# Antibody side chains at the surface of QueD

The binder covered a surface of helices, a short strand and neighboring loops on 6-carboxytetrahydropterin synthase QueD from Thermoprotei. It was an antibody Fv, with heavy (HC) and light (LC) chains each numbered sequentially. All structures and binding effects were computed, and none was tested experimentally.

Target sequence: MGATGLRTCISVKSRFIAGHRVPENLSQKCSKIHGHNYLVRVKVCVDGSTPWVMDLDELSKAVNTLLEPLDHSYILSEGQEDIAGAKNVRLPIKIASAEELSRWIYESLENMGIKGLSEVEVCETEDYCASYGE

Starting design: VH: EVKLEESGAELVRPGASVTLSCAASGYTFTDADYHWVKQPPVGGLEWIGTLDPEDGKTAYNQNFKGRATLTADKSSSTAYMELRSLTSEDSAVYYCTRIGKLTGSSPFGLDRVYWGQGTSVTVSS VL: DIQMTQSPSSLSASLGGKVTITCQSSQDIFNFLGWYQHKPGKGPRLLIHYVKYLGPDIPSRFSGSGSGRDYSFSISNLEPEDTATYYCLQFYKDPWTFGAGTKLELK

Folding the sequences together gives this model.
């Protein structure tokens, strides 16, 4: 990756609370509506000889601006039906899974102009995480 | 000081091509993405496409795909838009705008968004 | 393509007053929305980025709010210089799309 194989990285973490479900054929336990305290970690890297990556406050604000609409919502894939009486947020994803959330967040942060984006990790619990990146 | 200087007004014939330029100064050319926007004499603004000068990656509004080509010359810090097969519907003011990548002193880089003054293109019979 | 429905198409207002302009997107745009001022003979001017963040040197009498599909832009304490056309822009998905614009005139 870098000239010496070493990289200088920063990361920010952010959280939101949301409900979701996955198709029954993938998990019977997760096919019912349930909620998580999602933890999102975003990692940005440059060549290890570089003493500065980017302003941490700017990265944190970009992440939080993207995640704000998801907080206290029900996250839906494109094919899922709305939940009556709830704040529904439909993402352009096939399954409302941590894997697809990590990809959507990664791609959205790239669209915000973040250079050096290395990884987005989405955890449904402290123990269960998915990631997307290089 | 950040500046975007667009090329001068153009009078062109139907069926011809035009190439508009957008010269950047006051910052590192590759630290921004460059977008082109059309303002017709009647109606609102229409986005044409974007170019990342670092790797040449582009994206286009489908209405212009195949007729518009966005390029950049790093050595002159200039972004270009070629628009081909011109018709009277292409008569408009064309803006270049640059949007800085997430670096700098502002939380969302509002000091990173600059617009050129516009280039008038008139397609005559 | 994401359609941006902007209202109203025109406004007439008094100095010192307040106006509100709205934009509704055809799908969620996750705060990827800006507000622009456009005066004849000049390039558009970014007033507000990501729904609510004011540009440099933009007076605090300009404000924005909203989320999901529904967004609002307000100008309070109107001044003569505020005569212009105002646009919302979504930049969540290609192609980026503008609202049809709101022409503001002061009397």
């Amino acid at each position: 990756m870098g000239a010496t194989g070493l990289r200088t990285c920063i990361s920010v973490k952010s959280r939101f609370i949301a409900g979701h479900r996955v198709p029954e054929n993938l998990s019977q336990k997760c096919s019912k509506i349930h909620g998580h305290n999602y933890l999102v970690r975003v990692k940005v890297c440059v060549d290890g000889s570089t003493p500065w990556v980017m302003d941490l406050d700017e990265l944190s604000k970009a992440v939080n601006t993207l995640l704000e609409p998801l907080d206290h919502s029900y996250i839906l894939s494109e094919g899922q039906e709305d939940i009556a009486g709830a704040k529904n947020v439909r993402l352009p994803i096939k399954i409302a899974s941590a894997e697809e959330l990590s990809r959507w967040i990664y791609e959205s942060l790239e669209n915000m102009g973040i250079k050096g984006l290395s990884e987005v990790e989405v955890c449904e619990t402290e123990d269960y995480c998915a990631s997307y990146g290089e | 000081e950040v500046k975007l200087e667009e090329s001068g007004a153009e009078l062109v014939r139907p069926g011809a091509s035009v190439t508009l330029s957008c010269a950047a100064s006051g910052y590192t050319f590759t630290d921004a993405d460059y977008h082109w926007v059309k303002q017709p004499p009647v109606g609102g603004l229409e986005w044409i496409g974007t170019l990342d000068p670092e790797d040449g990656k582009t994206a286009y509004n489908q209405n212009f795909k195949g007729r518009a080509t966005l390029t950049a010359d790093k050595s002159s810090s200039t972004a270009y838009m070629e628009l081909r097969s011109l018709t009277s519907e292409d008569s408009a003011v064309y803006y270049c705008t640059r949007i800085g990548k997430l670096t700098g002193s502002s939380p969302f880089g509002l000091d990173r968004v600059y617009w050129g003054q516009g280039t008038s293109v008139t397609v005559s019979s | 393509d994401i359609q941006m429905t902007q209202s109203p198409s025109s406004l007439s207002a008094s100095l010192g007053g307040k106006v509100t302009i709205t934009c509704q997107s055809s799908q969620d745009i996750f705060n990827f929305l800006g507000w622009y001022q456009h005066k004849p003979g000049k390039g558009p001017r970014l007033l507000i980025h990501y729904v609510k963040y004011l540009g440099p040197d933009i007076p605090s009498r300009f404000s924005g709010s909203g989320s999901g599909r529904d967004y609002s832009f307000s100008i309070s304490n109107l001044e003569p210089e505020d005569t212009a056309t105002y646009y919302c822009l979504q930049f969540y998905k290609d192609p980026w799309t503008f609202g049809a614009g709101t022409k503001l005139e002061l009397k």

Each mutant was compared with the baseline, the best design up to that point. Binder residues carry HC or LC, and unprefixed residues belong to the target.

## The heavy-chain loop and CDR-L1

The first mutation was HC Lys101→His, in CDR-H3. The lysine had packed against Lys115, bringing like charges together. The prediction pointed to a gain in affinity, and the mutant became the baseline. Histidine kept the packing and, being mostly neutral, probably relieved the repulsion.

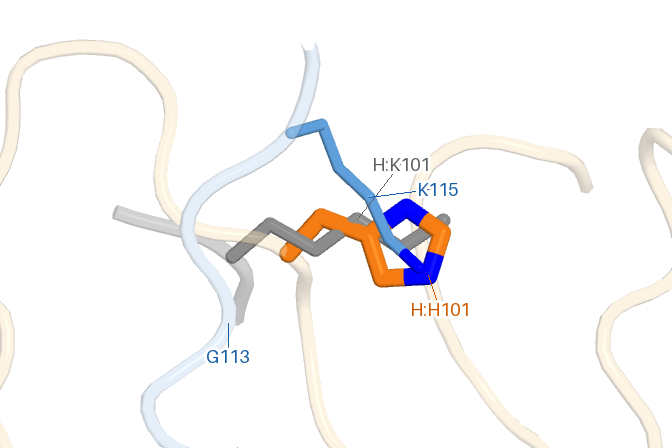
HC Lys101→His near Gly113 and Lys115, with the old side chain gray, the new one orange and target residues blue. Only one of the repeated predictions is pictured each time, with dashes for its possible hydrogen bonds; the discussion ignores those that don't recur across predictions.

HC Pro107→Phe was combined with LC Asn31→Pro, in CDR-L1. In the baseline, the old residues only grazed Glu58 and Pro69, respectively. Predicted binding was enhanced, and both mutations were carried forward. HC Phe107 still only brushed Glu58, but LC Pro31 settled against Leu66 and Trp104. The LC Phe30 backbone gained a hydrogen bond to Trp104, and LC Asp28 reached Pro92, close to the like-charged Glu78. Meanwhile, LC Tyr92 lost its bond to Trp104, and LC Phe32 left Leu66 and Met112. Proline may have suited this nonpolar patch, although neither mutation was tested alone.

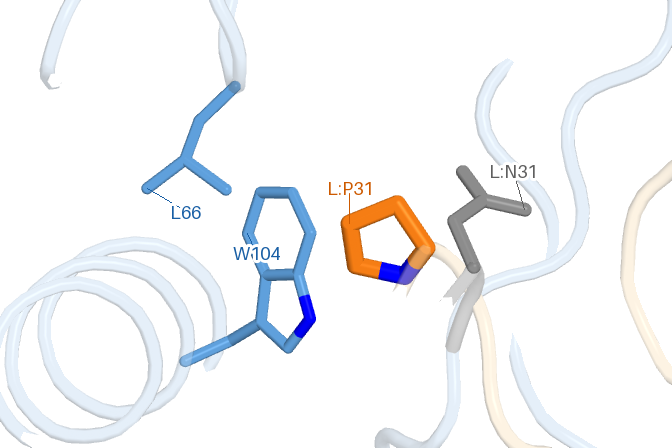
LC Asn31→Pro beside Leu66 and Trp104, with the old binder superposed on the new pose.

LC Phe30→Glu replaced a ring that lay against Pro69, Val89, Leu91 and Trp104. Modeled affinity was reduced. Glutamate retained only Pro69, and the binder shifted. New contacts, including a salt bridge from HC Asp33 to Lys115, did not compensate. A carboxylate was probably a poor match for such a hydrophobic patch.

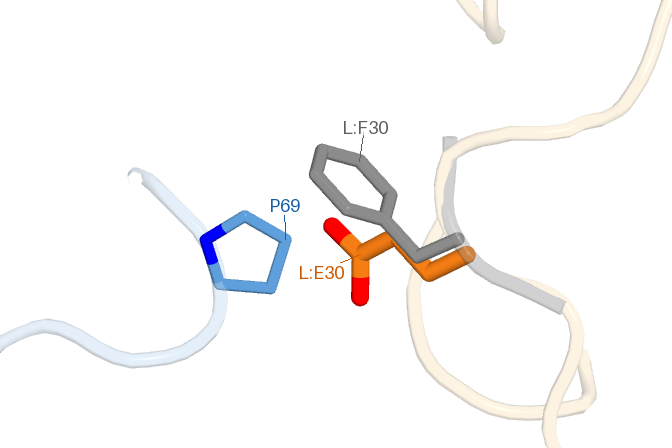
LC Phe30→Glu beside Pro69, with the old binder superposed on the new pose.

HC Thr103→Ser and HC Ser106→Leu were made together in CDR-H3. The threonine had rested on Lys115, while the serine had no consistent partner. This mutant was expected to bind more strongly, and it became the baseline. HC Ser103 only skimmed Met54 and HC Leu106 found no lasting contact, so the contacts did not explain the gain.

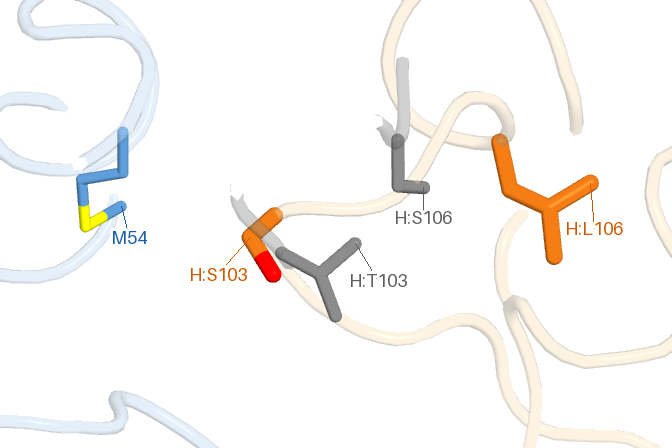
HC Thr103→Ser and HC Ser106→Leu with Met54, the old binder superposed on the new pose.

## Light-chain contacts along the helices

HC Ser103→Asn was paired with LC Phe32→Tyr. The serine had just reached Met54, and the phenylalanine packed against the helical residues Ser108 and Asn111. In the prediction, binding was severely impaired, and no reliable complex emerged. The added hydroxyl may have lacked room against the helix, but the asparagine could also have been responsible.

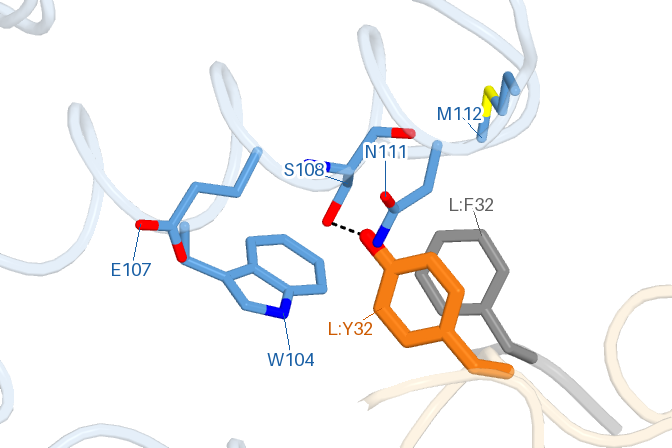
LC Phe32→Tyr with Trp104, Ser108, Asn111 and Met112.

LC Pro31→Ala changed a residue that now rested on Leu66. The calculation flagged a large loss of affinity, and the binder could not be placed with confidence. Alanine offers less nonpolar surface and leaves the backbone more flexible, so proline probably supplied packing, loop shape or both.

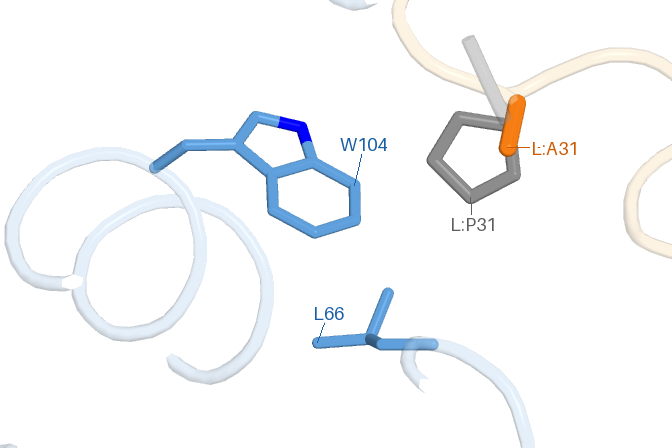
LC Pro31→Ala near Leu66 and Trp104, with the mutant superposed on the baseline pose.

LC Phe30→Asp was combined with LC Tyr53→Ile, in CDR-L2. The phenylalanine occupied the patch around Leu91 and Trp104, while the tyrosine packed on Thr65 and hydrogen-bonded to Glu68. Predicted binding was greatly diminished, with no dependable binding mode. Aspartate brought charge to a nonpolar site and isoleucine could not supply the hydrogen bond, so either could have contributed.

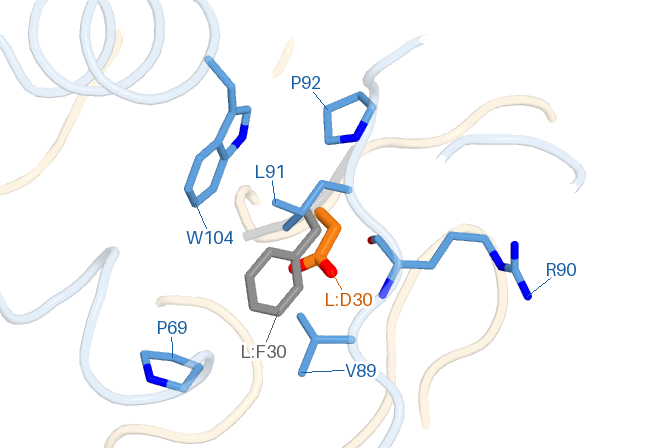
LC Phe30→Asp near Pro69, Val89, Leu91 and Trp104, with the mutant superposed on the baseline pose.

HC Leu102→Asp came with LC Tyr53→Phe. The leucine had lain against Met112 and Ile114, and the tyrosine against Thr65 and Glu68. Computed affinity fell sharply, and the binder's position became uncertain. Phenylalanine kept the ring but lacked the hydroxyl suited to Glu68, while aspartate put a charge where hydrophobic side chains had met. Both were plausible causes.

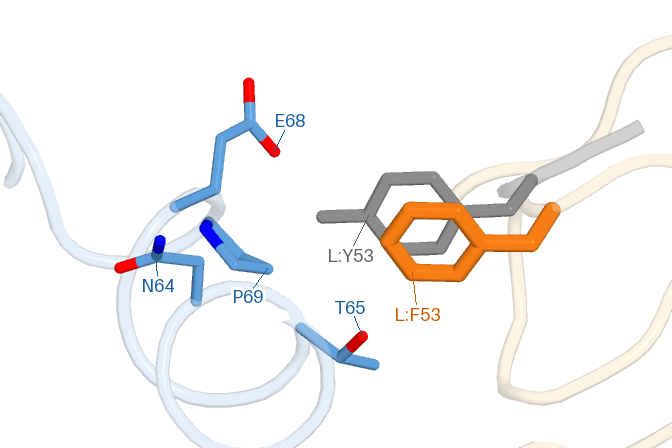
LC Tyr53→Phe with Asn64, Thr65, Glu68 and Pro69.

## CDR-L3 beside Pro92 and Asn111

LC Tyr92→Met replaced a residue whose side chain packed on the target's Pro92 and whose backbone hydrogen-bonded to Asn111. The mutant was expected to bind more weakly than the baseline. The backbone bond survived, but the packing did not. Aromatic rings stack well on proline, and flexible methionine apparently could not substitute.

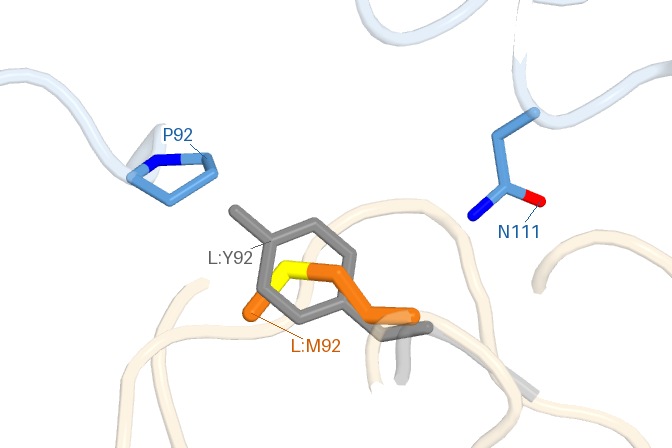
LC Tyr92→Met with Pro92 and Asn111.

HC Phe108→Leu was joined with LC Tyr92→Leu. The phenylalanine had no regular partner in this baseline, whereas the tyrosine held Pro92 and Asn111. Modeled binding was heavily impaired. HC Leu108 gained packing on Ala62, but LC Leu92 left Pro92 and only grazed Asn111. LC Asp28 also lost its packing on Glu78, and LC Phe30 its bond to Trp104. Removing the tyrosine may have loosened the neighboring light-chain contacts, though a heavy-chain contribution could not be excluded.

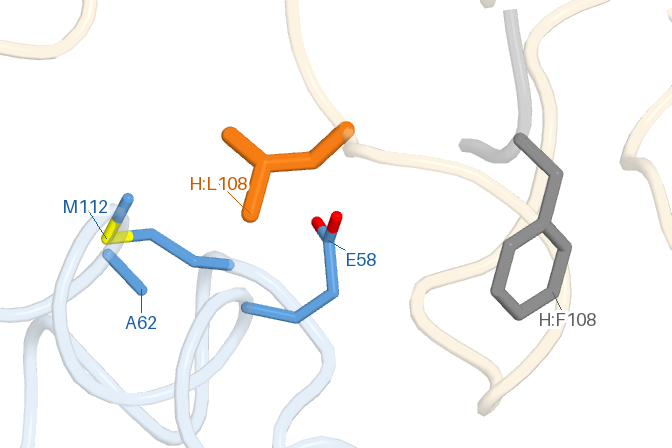
HC Phe108→Leu with Glu58, Ala62 and Met112, the old binder superposed on the new pose.

## The light-chain aromatics around Trp104

LC Phe30→Met and LC Phe32→Leu exchanged the rings facing the Trp104 patch and the Ser108–Asn111 stretch. The prediction signaled a steep loss of affinity and gave no trustworthy complex. Both replacements were hydrophobic, which suggested that shape also mattered at one or both sites.

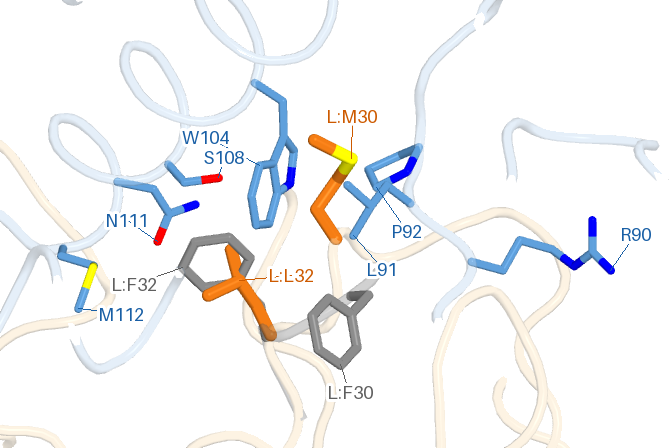
LC Phe30→Met and LC Phe32→Leu near Leu91, Trp104, Ser108 and Asn111, with the mutant superposed on the baseline pose.

HC Arg112→Leu accompanied LC Phe30→Trp. The arginine had no persistent target contact, while the phenylalanine sat among Pro69, Val89, Leu91 and Trp104. Computed binding was much diminished, and the binder found no well-defined position. The indole may have been too large, or losing the arginine may have disturbed CDR-H3.

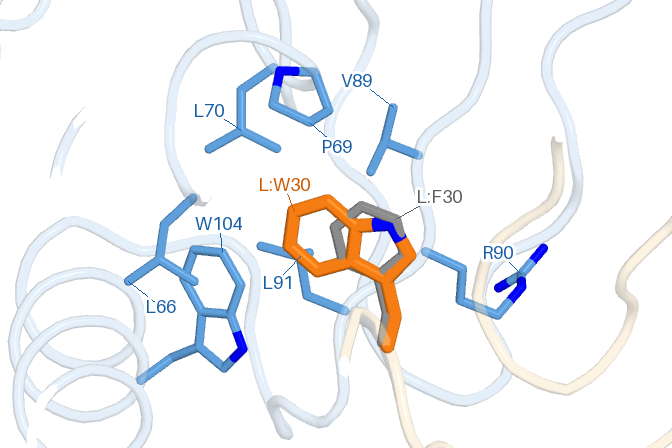
LC Phe30→Trp near Pro69, Val89, Leu91 and Trp104, with the mutant superposed on the baseline pose.

LC Phe30→Ile and LC Phe32→Asn again replaced the rings lying against Trp104 and against Ser108 and Asn111. Predicted affinity dropped markedly, without a reliable model of the complex. Branched isoleucine and small, polar asparagine probably could not reproduce the broad faces of the rings, though their effects were not separated.

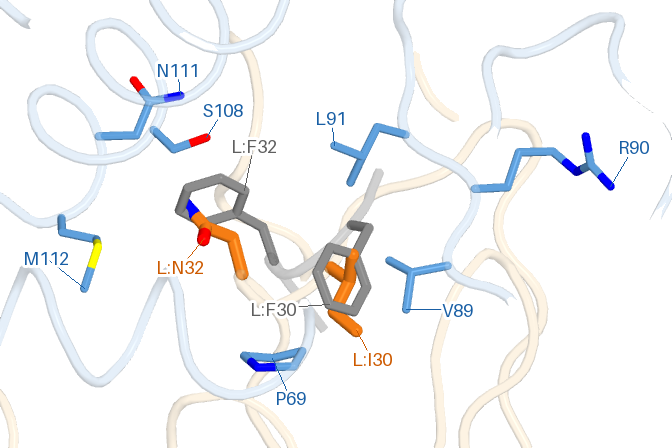
LC Phe30→Ile and LC Phe32→Asn with Pro69, Val89, Leu91, Ser108 and Asn111.

LC Tyr92→Gly removed the side chain that covered Pro92. The mutant was expected to bind far more weakly than the baseline. As with methionine, the backbone bond to Asn111 remained, so that bond alone seemed insufficient. Glycine offered no side-chain packing and may also have loosened the loop.

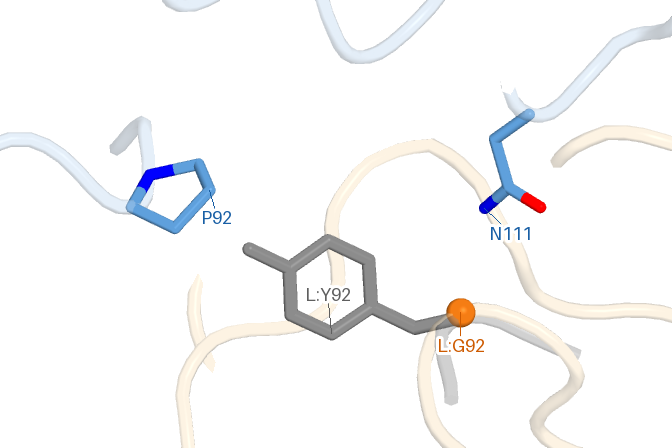
LC Tyr92→Gly with Pro92 and Asn111.

LC Phe30→Leu was paired with LC Lys52→Phe, in CDR-L2. The original phenylalanine spanned the hydrophobic patch, and the lysine formed a salt bridge with Glu68. Binding was impaired in the prediction. LC Leu30 kept the backbone bond to Trp104 but packed only on Leu91. LC Phe52 reached Pro69, yet the salt bridge was gone, as was the bond from LC Tyr53 to Glu68. Reduced packing and the loss of Glu68's partners could each have contributed.

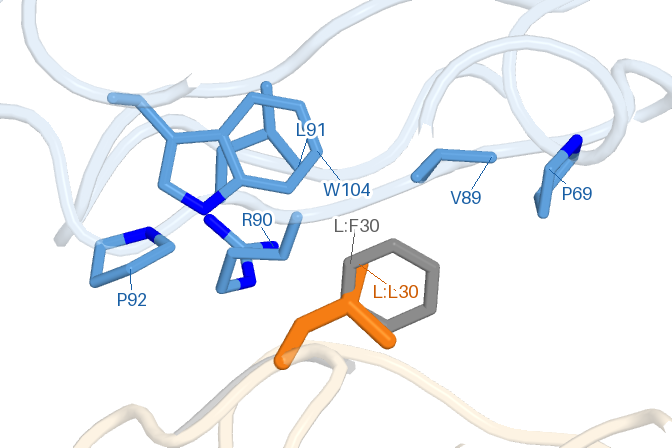
LC Phe30→Leu with Pro69, Val89, Leu91 and Trp104.

LC Phe30→Arg was the sole change to the ring contacting Pro69, Val89, Leu91 and Trp104. The calculation indicated a large loss of affinity, and no binding mode could be assigned confidently. Together with the glutamate mutant, this suggested that the patch accepted neither charge well.

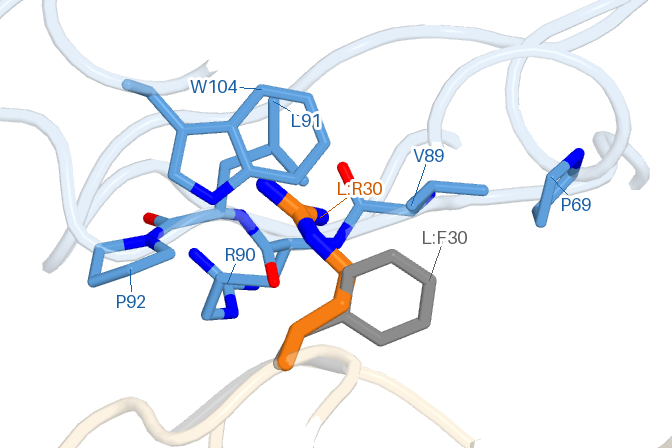
LC Phe30→Arg near Pro69, Val89, Leu91 and Trp104, with the mutant superposed on the baseline pose.

## The interface as a whole

The best design carried HC Lys101→His, HC Thr103→Ser, HC Ser106→Leu, HC Pro107→Phe and LC Asn31→Pro. It was predicted to bind far better than the starting design, with a confidently modeled interface.

Final design: VH: EVKLEESGAELVRPGASVTLSCAASGYTFTDADYHWVKQPPVGGLEWIGTLDPEDGKTAYNQNFKGRATLTADKSSSTAYMELRSLTSEDSAVYYCTRIGHLSGSLFFGLDRVYWGQGTSVTVSS VL: DIQMTQSPSSLSASLGGKVTITCQSSQDIFPFLGWYQHKPGKGPRLLIHYVKYLGPDIPSRFSGSGSGRDYSFSISNLEPEDTATYYCLQFYKDPWTFGAGTKLELK

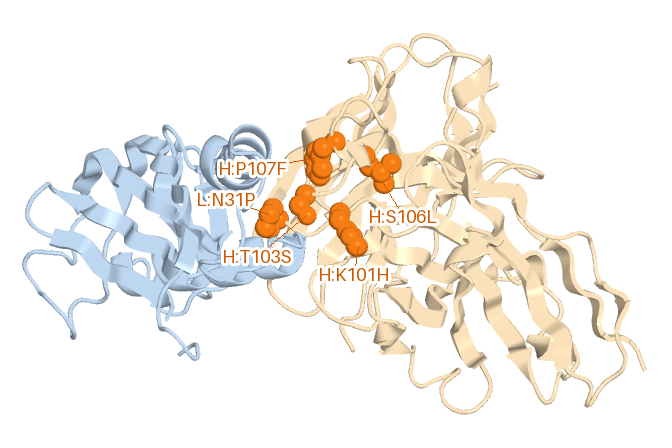
The whole final complex, with the target pale blue, the binder pale orange and side chains that differ from the start as orange spheres.

The predictions favored an interface carried mainly by the light chain. Single mutations gave the clearest support for LC Phe30 on the Pro69, Val89, Leu91 and Trp104 patch, LC Pro31 against Leu66, and the LC Tyr92 ring on Pro92. Paired mutations argued less directly for keeping LC Phe32 against Ser108 and Asn111, a positive LC Lys52 and a hydrogen-bonding LC Tyr53 beside Glu68, and a hydrophobic HC Leu102 on Met112 and Ile114. LC Tyr50 on Thr65 and Met112, and the framework residues LC Ser67 and LC Gly68 along Arg90, also made contact but were never varied.

The changes to avoid, according to the predictions, were a charge at LC position 30, alanine in place of LC Pro31, and removal of the ring at LC position 92. Near Lys115, a mostly neutral histidine at HC position 101 was preferred to another positive charge.